Interviewer: The target is a bacterial MmcQ/YjbR family DNA-binding protein: MELEVDPEVVARLGAICAALPAVVEEDAWIGTRWRVRGRTFAHVLPIRDGRPPSYAQAAGVEGSAVVLTFRITEQERDLFTRLGPPYWAIRWGRDVGGLVLGDAPAAELDWTEIAELVTESYRLLAPKRLAAAVDFDPGAISGRMHR

The starting design is a 94-residue minibinder: MRRRRGFETEEERERFEEFLRKALEKVREFAEAYKNNNDVRRMAEITKELNRILKEFGLRGGFTPEQLLKLVKDADDLGFPYSDIMDYVYDALR

Folding the sequences together gives this model.
Amino acid sequence: MELEVDPEVVARLGAICAALPAVVEEDAWIGTRWRVRGRTFAHVLPIRDGRPPSYAQAAGVEGSAVVLTFRITEQERDLFTRLGPPYWAIRWGRDVGGLVLGDAPAAELDWTEIAELVTESYRLLAPKRLAAAVDFDPGAISGRMHR
Amino acid sequence: MRRRRGFETEEERERFEEFLRKALEKVREFAEAYKNNNDVRRMAEITKELNRILKEFGLRGGFTPEQLLKLVKDADDLGFPYSDIMDYVYDALR
């Protein structure tokens, strides 16, 4: 069975990312990525039968699952590591955070959290002028209630 | 089906590891040729060498230099090892 990313998941990620300045959506070597000025800030891909192996190992996936990756700070890497599944983090020359989406229907995913994660990744990577134009609540994560 | 990533025999595992060693040498040489001077002639030569390695290991298909460059740039952008790329290639082309 060959797992693919649900087209609706890709479309919803695309809508979130397209709302950010100067974003380009591209096919990656596996899955779909979103870039600002040539730097990938979000990437959704299928892990199939433990491949790619570095993703599977980092995500704790022994078989198949869809994962989302994004860039994080060192502090966030420590946090994601302590939280555990479905969160994961690793340092591949850069601090990378991840979320195992599994095979859940797009409607069941926490799109508020996903939007916050990819937007903060964008802010880390984008030129300062573009990042400053993005209004995002620092420290926001899935389930924050003050908004 | 093939949900396990193990090899069926020790011989198959050794064959994959030898492929990986040879292929990675060429991918690293390619990446260096690009990064140092965007040496298109050298990059094309290395691509041909990689394609000969693919054929040696019974894999169908091959790369253009543009395809290989895209893979190298993707790995560098995302920050993960070239070995993931070559693992994927081996599995996809065998």
């Amino acid at each position: 069975m060959e797992l693919e990313v649900d087209p609706e998941v890709v479309a919803r990620l695309g809508a979130i990312c397209a709302a950010l300045p100067a974003v380009v959506e591209e096919d990656a070597w596996i899955g779909t990525r979103w870039r600002v000025r040539g730097r990938t800030f979000a990437h959704v891909l299928p892990i199939r039968d433990g491949r790619p192996p570095s993703y599977a190992q980092a995500a704790g996936v022994e078989g198949s699952a869809v994962v989302l990756t994004f860039r994080i700070t060192e502090q966030e890497r420590d946090l994601f590591t302590r939280l555990g599944p479905p969160y994961w983090a690793i340092r591949w020359g850069r601090d990378v955070g991840g979320l195992v989406l599994g095979d859940a229907p797009a409607a069941e995913l926490d799109w508020t959290e996903i939007a916050e994660l990819v937007t903060e990744s964008y802010r880390l990577l984008a030129p300062k002028r573009l990042a400053a134009a993005v209004d995002f609540d620092p420290g926001a994560i899935s389930g924050r209630m003050h908004r | 089906m093939r949900r396990r990533r193990g090899f069926e025999t020790e011989e198959e595992r050794e064959r994959f590891e030898e492929f990986l060693r040879k292929a990675l040498e060429k991918v690293r040489e390619f990446a260096e040729a690009y990064k140092n001077n965007n040496d298109v002639r050298r990059m094309a030569e290395i691509t041909k060498e990689l394609n000969r390695i693919l054929k040696e290991f019974g894999l169908r298909g091959g790369f253009t230099p543009e395809q290989l460059l895209k893979l190298v740039k993707d790995a560098d952008d995302l920050g993960f090892p070239y070995s993931d790329i070559m693992d994927y290639v081996y599995d996809a082309l065998r």

What does the site look like?

Designer: It offers arginines, including R33, R35 and R51, and aromatics, including W29, Y55 and W92. The binder meets them with helix 3, helix 4 and the loop between. All structures and changes in binding here are computed, not measured.

Interviewer: The first round mutates the binder with D84W+D87W, written D84->W + D87->W. How does that affect the favourability of binding?

Designer: Predicted favourability goes down. Binder D84 hydrogen-bonds to the side chain and backbone of target S54, and binder D87 forms a salt bridge with target R51. Tryptophans probably replace those poorly, though the variant has no reliable pose to inspect. We keep the start.

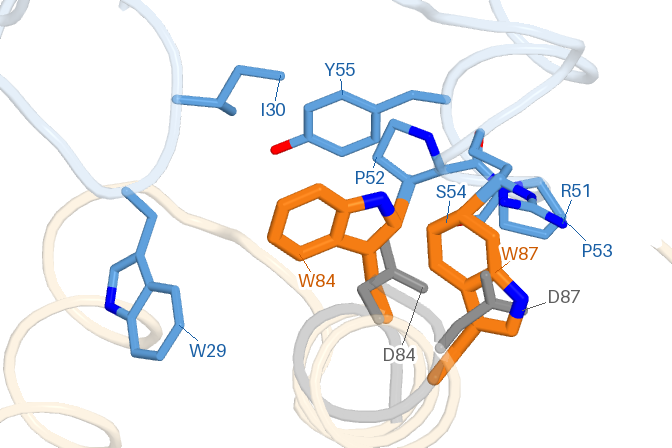
D84->W + D87->W near target R51, P53 and S54, with old side chains gray, new ones orange and target residues blue. Dashes in these pictures mark polar contacts in a single prediction; the text follows the consensus of the predictions, so the two can differ.

Interviewer: Give me a call on D77->N: keep, cut or indifferent?

Designer: Cut; predicted binding worsens. Binder D77, on helix 3, forms salt bridges with target R33 and R35 and hydrogen-bonds to T40. Asparagine is similar in size but neutral, which suggests the charge matters.

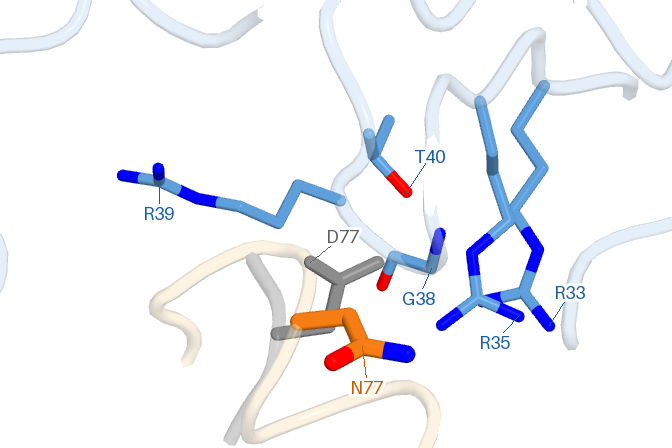
D77->N laid onto the earlier pose, beside target R33, R35 and T40.

Interviewer: True or false: F80->Y + D87->H would outperform the best design so far.

Designer: False, it is predicted to underperform. The binder's loop residue F80 rests against target W29, Y55 and W92. Tyrosine adds a hydroxyl there, while histidine removes the acid facing target R51. Either could be responsible.

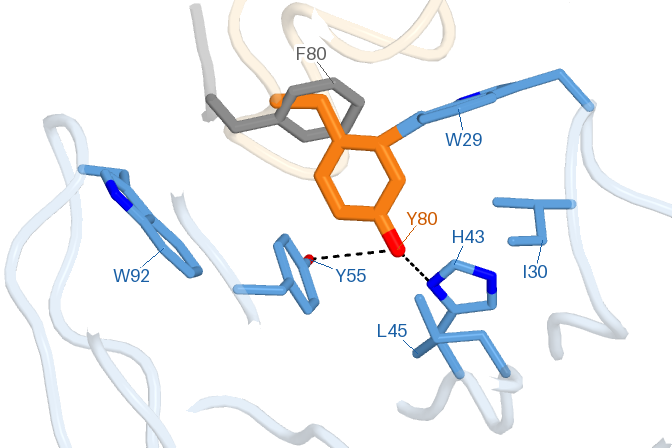
F80->Y among target W29, Y55 and W92.

Interviewer: After K70->A + D77->R, does the binder attach better?

Designer: No, it is expected to attach far less well. Removing binder K70 might ease repulsion from target R33, but arginine at 77 puts a positive charge where an acid paired with two target arginines. I suspect that dominates, though the mutations come together.

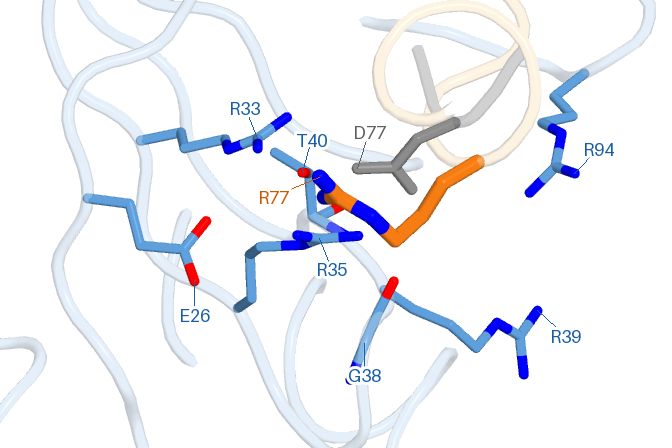
D77->R laid onto the earlier pose, near target R33 and R35.

Interviewer: Would D77->M disrupt binding?

Designer: Yes, severely, in the prediction. Methionine can reproduce neither the salt bridges to target R33 and R35 nor the aspartate's hydrogen bonds to T40. Asparagine stays polar, which may explain its smaller penalty.

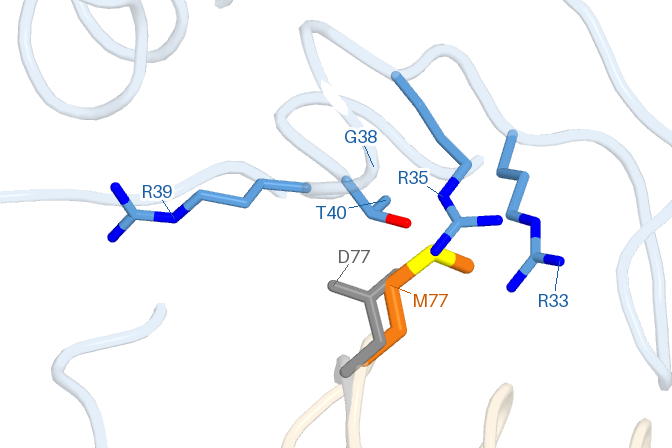
D77->M laid onto the earlier pose, near target R33, R35 and T40.

Interviewer: What would you expect from R5->L + P81->N + D84->N?

Designer: Probably weaker binding. Binder R5 lies near the like-charged target R51, while binder P81 and D84 both touch target S54. Losing proline's rigidity or aspartate's charge could unsettle that contact, but no dependable pose emerges to tell us.

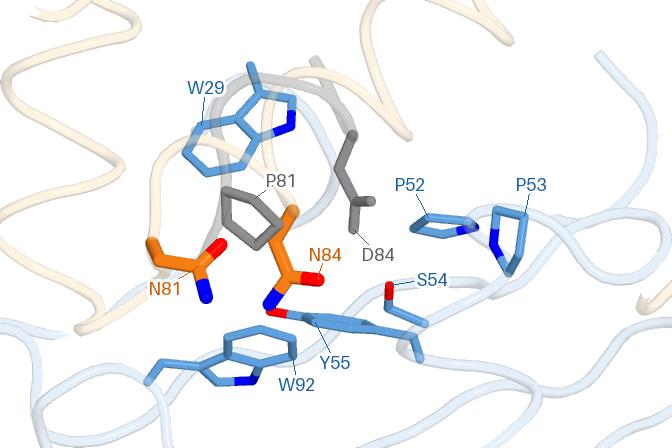
P81->N + D84->N near target P53 and S54.

Interviewer: What happens to the favourability of binding with G79->W + D84->I + I85->L?

Designer: It drops sharply in the prediction. Binder G79 only grazes target W92, and binder I85 leans on target W29. Isoleucine at 84 cannot make the side-chain hydrogen bonds to target S54, one possible cause among three changes. The starting design still stands.

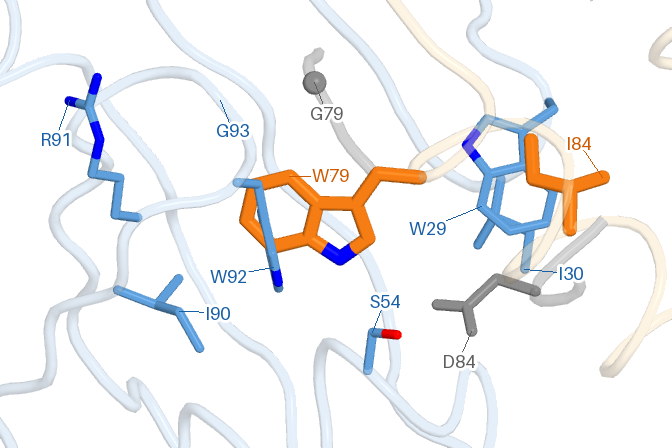
G79->W + D84->I laid onto the earlier pose, near target W29, S54 and W92.

Interviewer: Keep or cut R5->K?

Designer: Keep; predicted binding improves. Arginine in this early binder loop sits close to target R51, whereas lysine makes no lasting target contact. Binder D87 also gains packing against R51. Easing the repulsion may be what helps. This becomes the best design so far.

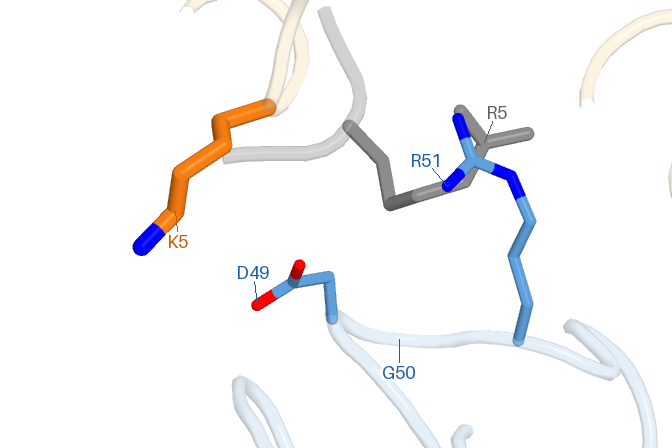
R5->K near target D49, G50 and R51.

Interviewer: True or false: D87->E + Y88->T would beat that design.

Designer: True, it is predicted to, so both carry forward. Locally, the contacts don't explain it. On helix 4, E87 still touches target P53 but loses the salt bridge to R51, and T88 only brushes target W29, where tyrosine packed against W29 and I30.

Elsewhere, binder D84 loses contact with W29, but binder D74 gains packing and a hydrogen bond to W29's backbone, and binder G79 bonds backbone to backbone with target G93. The binder may be settling differently.

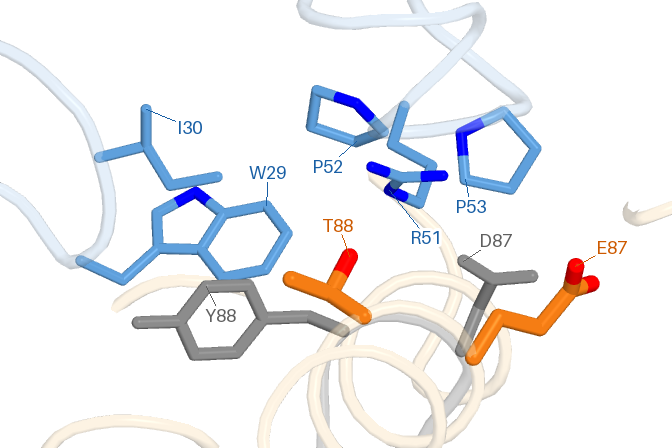
D87->E + Y88->T near target W29, R51 and P53.

Interviewer: Does the binder attach better after F80->I?

Designer: No, far less well, as modelled. Binder F80 touches target W29, Y55 and W92 together. A smaller, branched side chain may fill that space poorly with the loop as it stands, though there is no trustworthy pose to check.

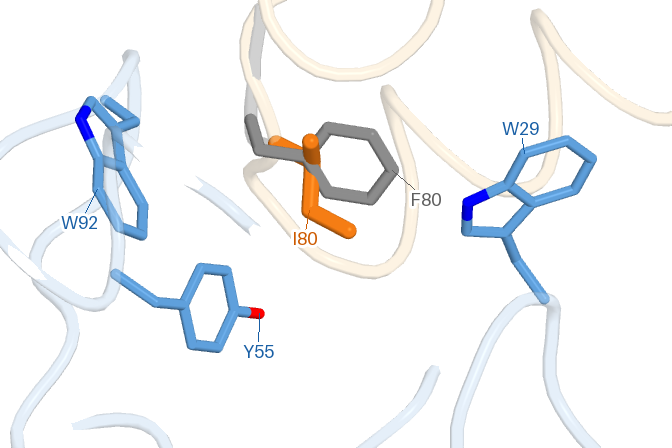
F80->I beside target W29, Y55 and W92.

Interviewer: Would R3->P + F80->Y + E87->Q disrupt binding?

Designer: Yes, a large loss is predicted. Binder R3 has no stable target contact, and E87 rests on target P53. Tyrosine again brings a hydroxyl among the target's aromatics, but stiffening the early loop or neutralising position 87 could contribute.

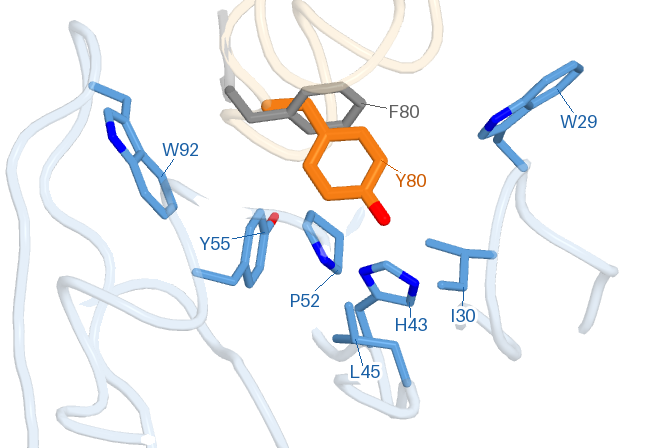
F80->Y near target W29, H43, Y55 and W92.

Interviewer: What should L78->M do to the strength of binding?

Designer: Probably weaken it greatly. Binder L78, on helix 3, fits against target T40 and H43. Methionine is also hydrophobic, but longer and more flexible, so I infer that leucine's shape matters.

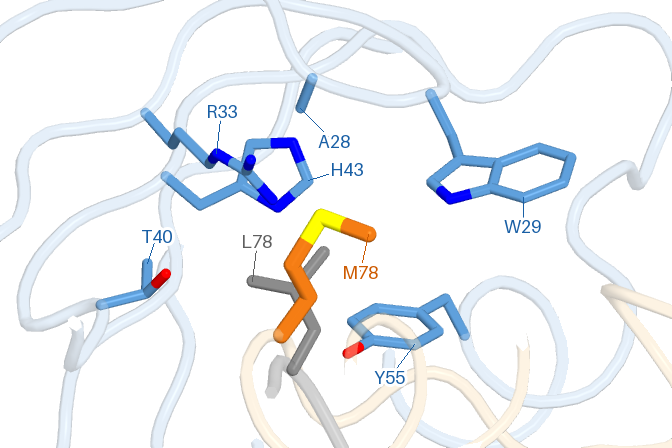
L78->M beside target T40 and H43.

Interviewer: How does D77->E + L78->K + D84->L affect favourability?

Designer: Computed favourability falls steeply. The binder's acid facing target R33 and R35 gets longer, a charge replaces the leucine against target T40 and H43, and the polar partner of target S54 disappears. We cannot tell whether glutamate alone would be tolerated.

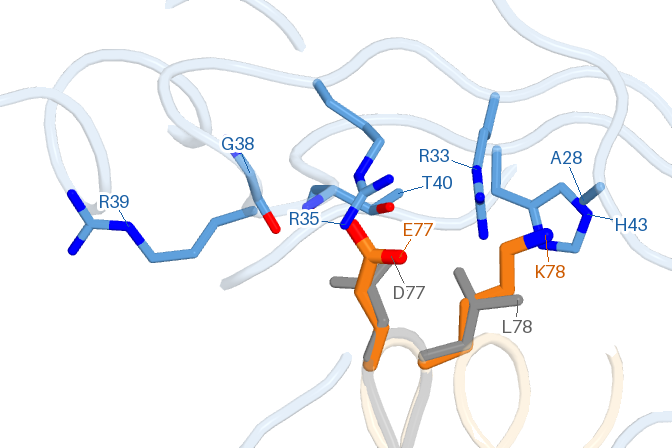
D77->E + L78->K laid onto the earlier pose, near target R33, R35, T40 and H43.

Interviewer: Your call on F80->Y by itself?

Designer: Cut; predicted binding is much worse. This isolates the added hydroxyl. The space among target W29, Y55 and W92 that holds binder F80 may lack room for it, or a hydrogen-bond partner.

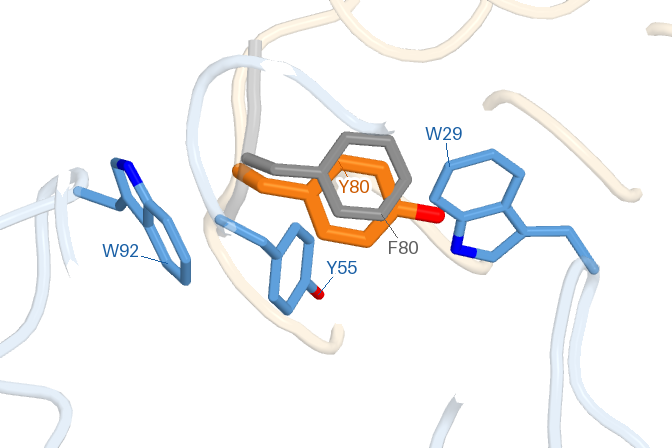
F80->Y against target W29, Y55 and W92.

Interviewer: True or false: I46->V + D76->E + E87->H would outperform the best design so far.

Designer: False, it is expected to fall behind. Binder position 46, on helix 2, makes no steady target contact either way. Position 76 keeps its backbone hydrogen bond to target R94, 87 still touches target P53, and binder D77 even gains packing on target T40. These contacts leave the loss unexplained, and none of the three is kept.

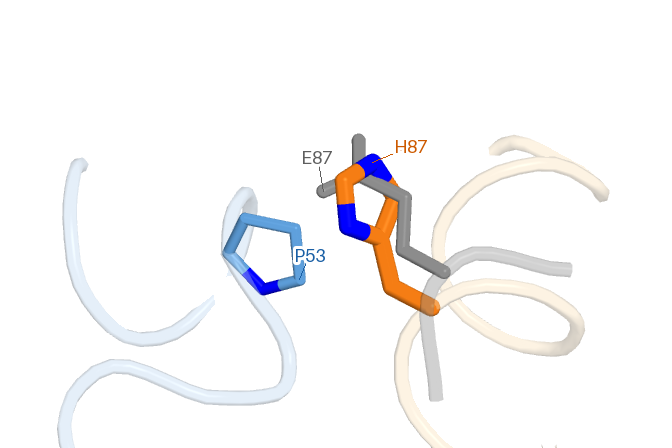
E87->H beside target P53.

Interviewer: After G79->V + F80->I + D91->N, does the binder attach better?

Designer: Yes, it is predicted to, and all three are kept. Binder V79 trades glycine's bond to target G93 for packing on I90 and V96 and a backbone hydrogen bond to W92. Binder I80 holds target W29 and Y55 but loses W92. Binder N91 still touches target R51, without the salt bridge.

Binder K5 now contacts target D49 and R51, although binder R4 nears R51's like charge, and the binder's backbone bonds from 76 and 77 to target R94 disappear. Since F80->I alone fares badly, its effect evidently depends on context. Valine next door may compensate, but that isn't isolated.

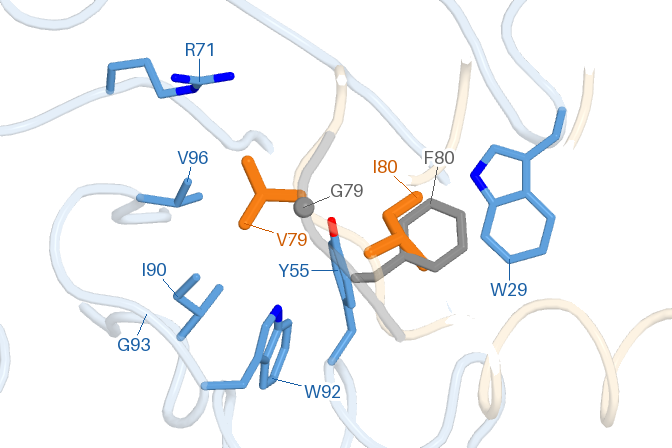
G79->V + F80->I near target W29, Y55, I90, W92 and V96.

Interviewer: Would V79->F disrupt binding?

Designer: No, it enhances predicted binding and stays. Where valine touched target I90 and V96, the ring lies against target R71, W92 and R94. Flat aromatic faces suit both tryptophan and arginine, which may explain the gain. Binder I80 regains target W92, and binder K70 hydrogen-bonds to target D27's backbone. Binder D77 gives up some contact with target T40 and R71.

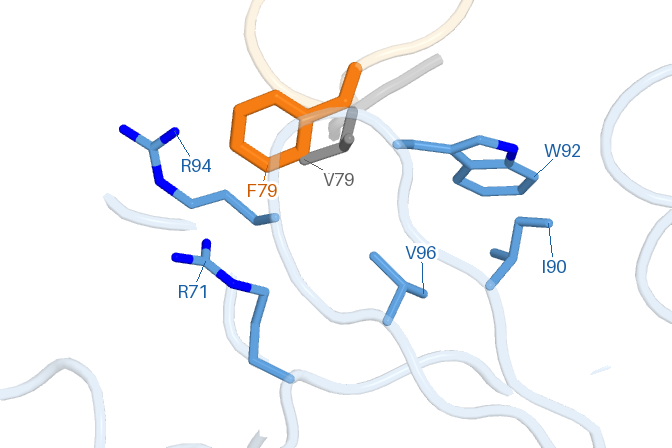
V79->F near target R71, W92 and R94.

Interviewer: Which design is best overall?

Designer: The one carrying R5->K + G79->F + F80->I + D87->E + Y88->T + D91->N. It has a confidently modelled interface and is predicted to bind far better than the start: MRRRKGFETEEERERFEEFLRKALEKVREFAEAYKNNNDVRRMAEITKELNRILKEFGLRGGFTPEQLLKLVKDADDLFIPYSDIMETVYNALR

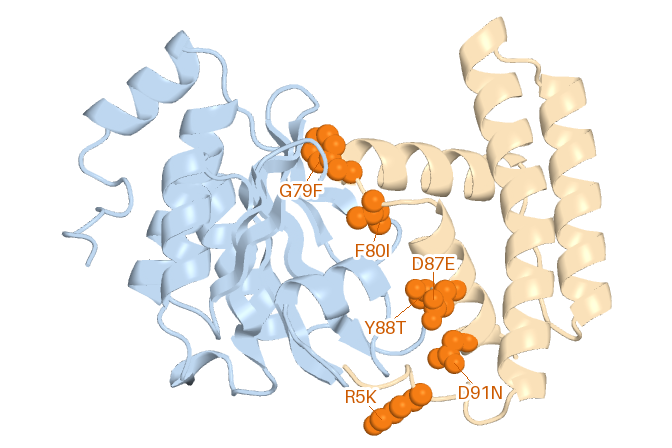
The final complex, with the target pale blue, the binder pale orange and side chains that differ from the start as orange spheres.

Interviewer: So what does this target want from a binder?

Designer: The predictions favor acids on helix 3: binder D74 pairs with target R33, and D77 with both R33 and R35. Beside them, they favor leucine at 78 against target T40 and H43, then a hydrophobic loop, with F79 on target R71, W92 and R94, and I80 among W29, Y55 and W92.

On helix 4, the favored design keeps D84 bonded to target S54. Every variant replacing it fares worse, though always alongside other mutations. Binder I85 and T88 touch target W29, while E87, its salt bridge restored, and N91 engage target R51. Near that arginine, lysine is preferred to arginine at binder position 5.

The predictions argue against removing the charge at 77, methionine at 78, tyrosine at 80, and isoleucine at 80 without accompanying changes.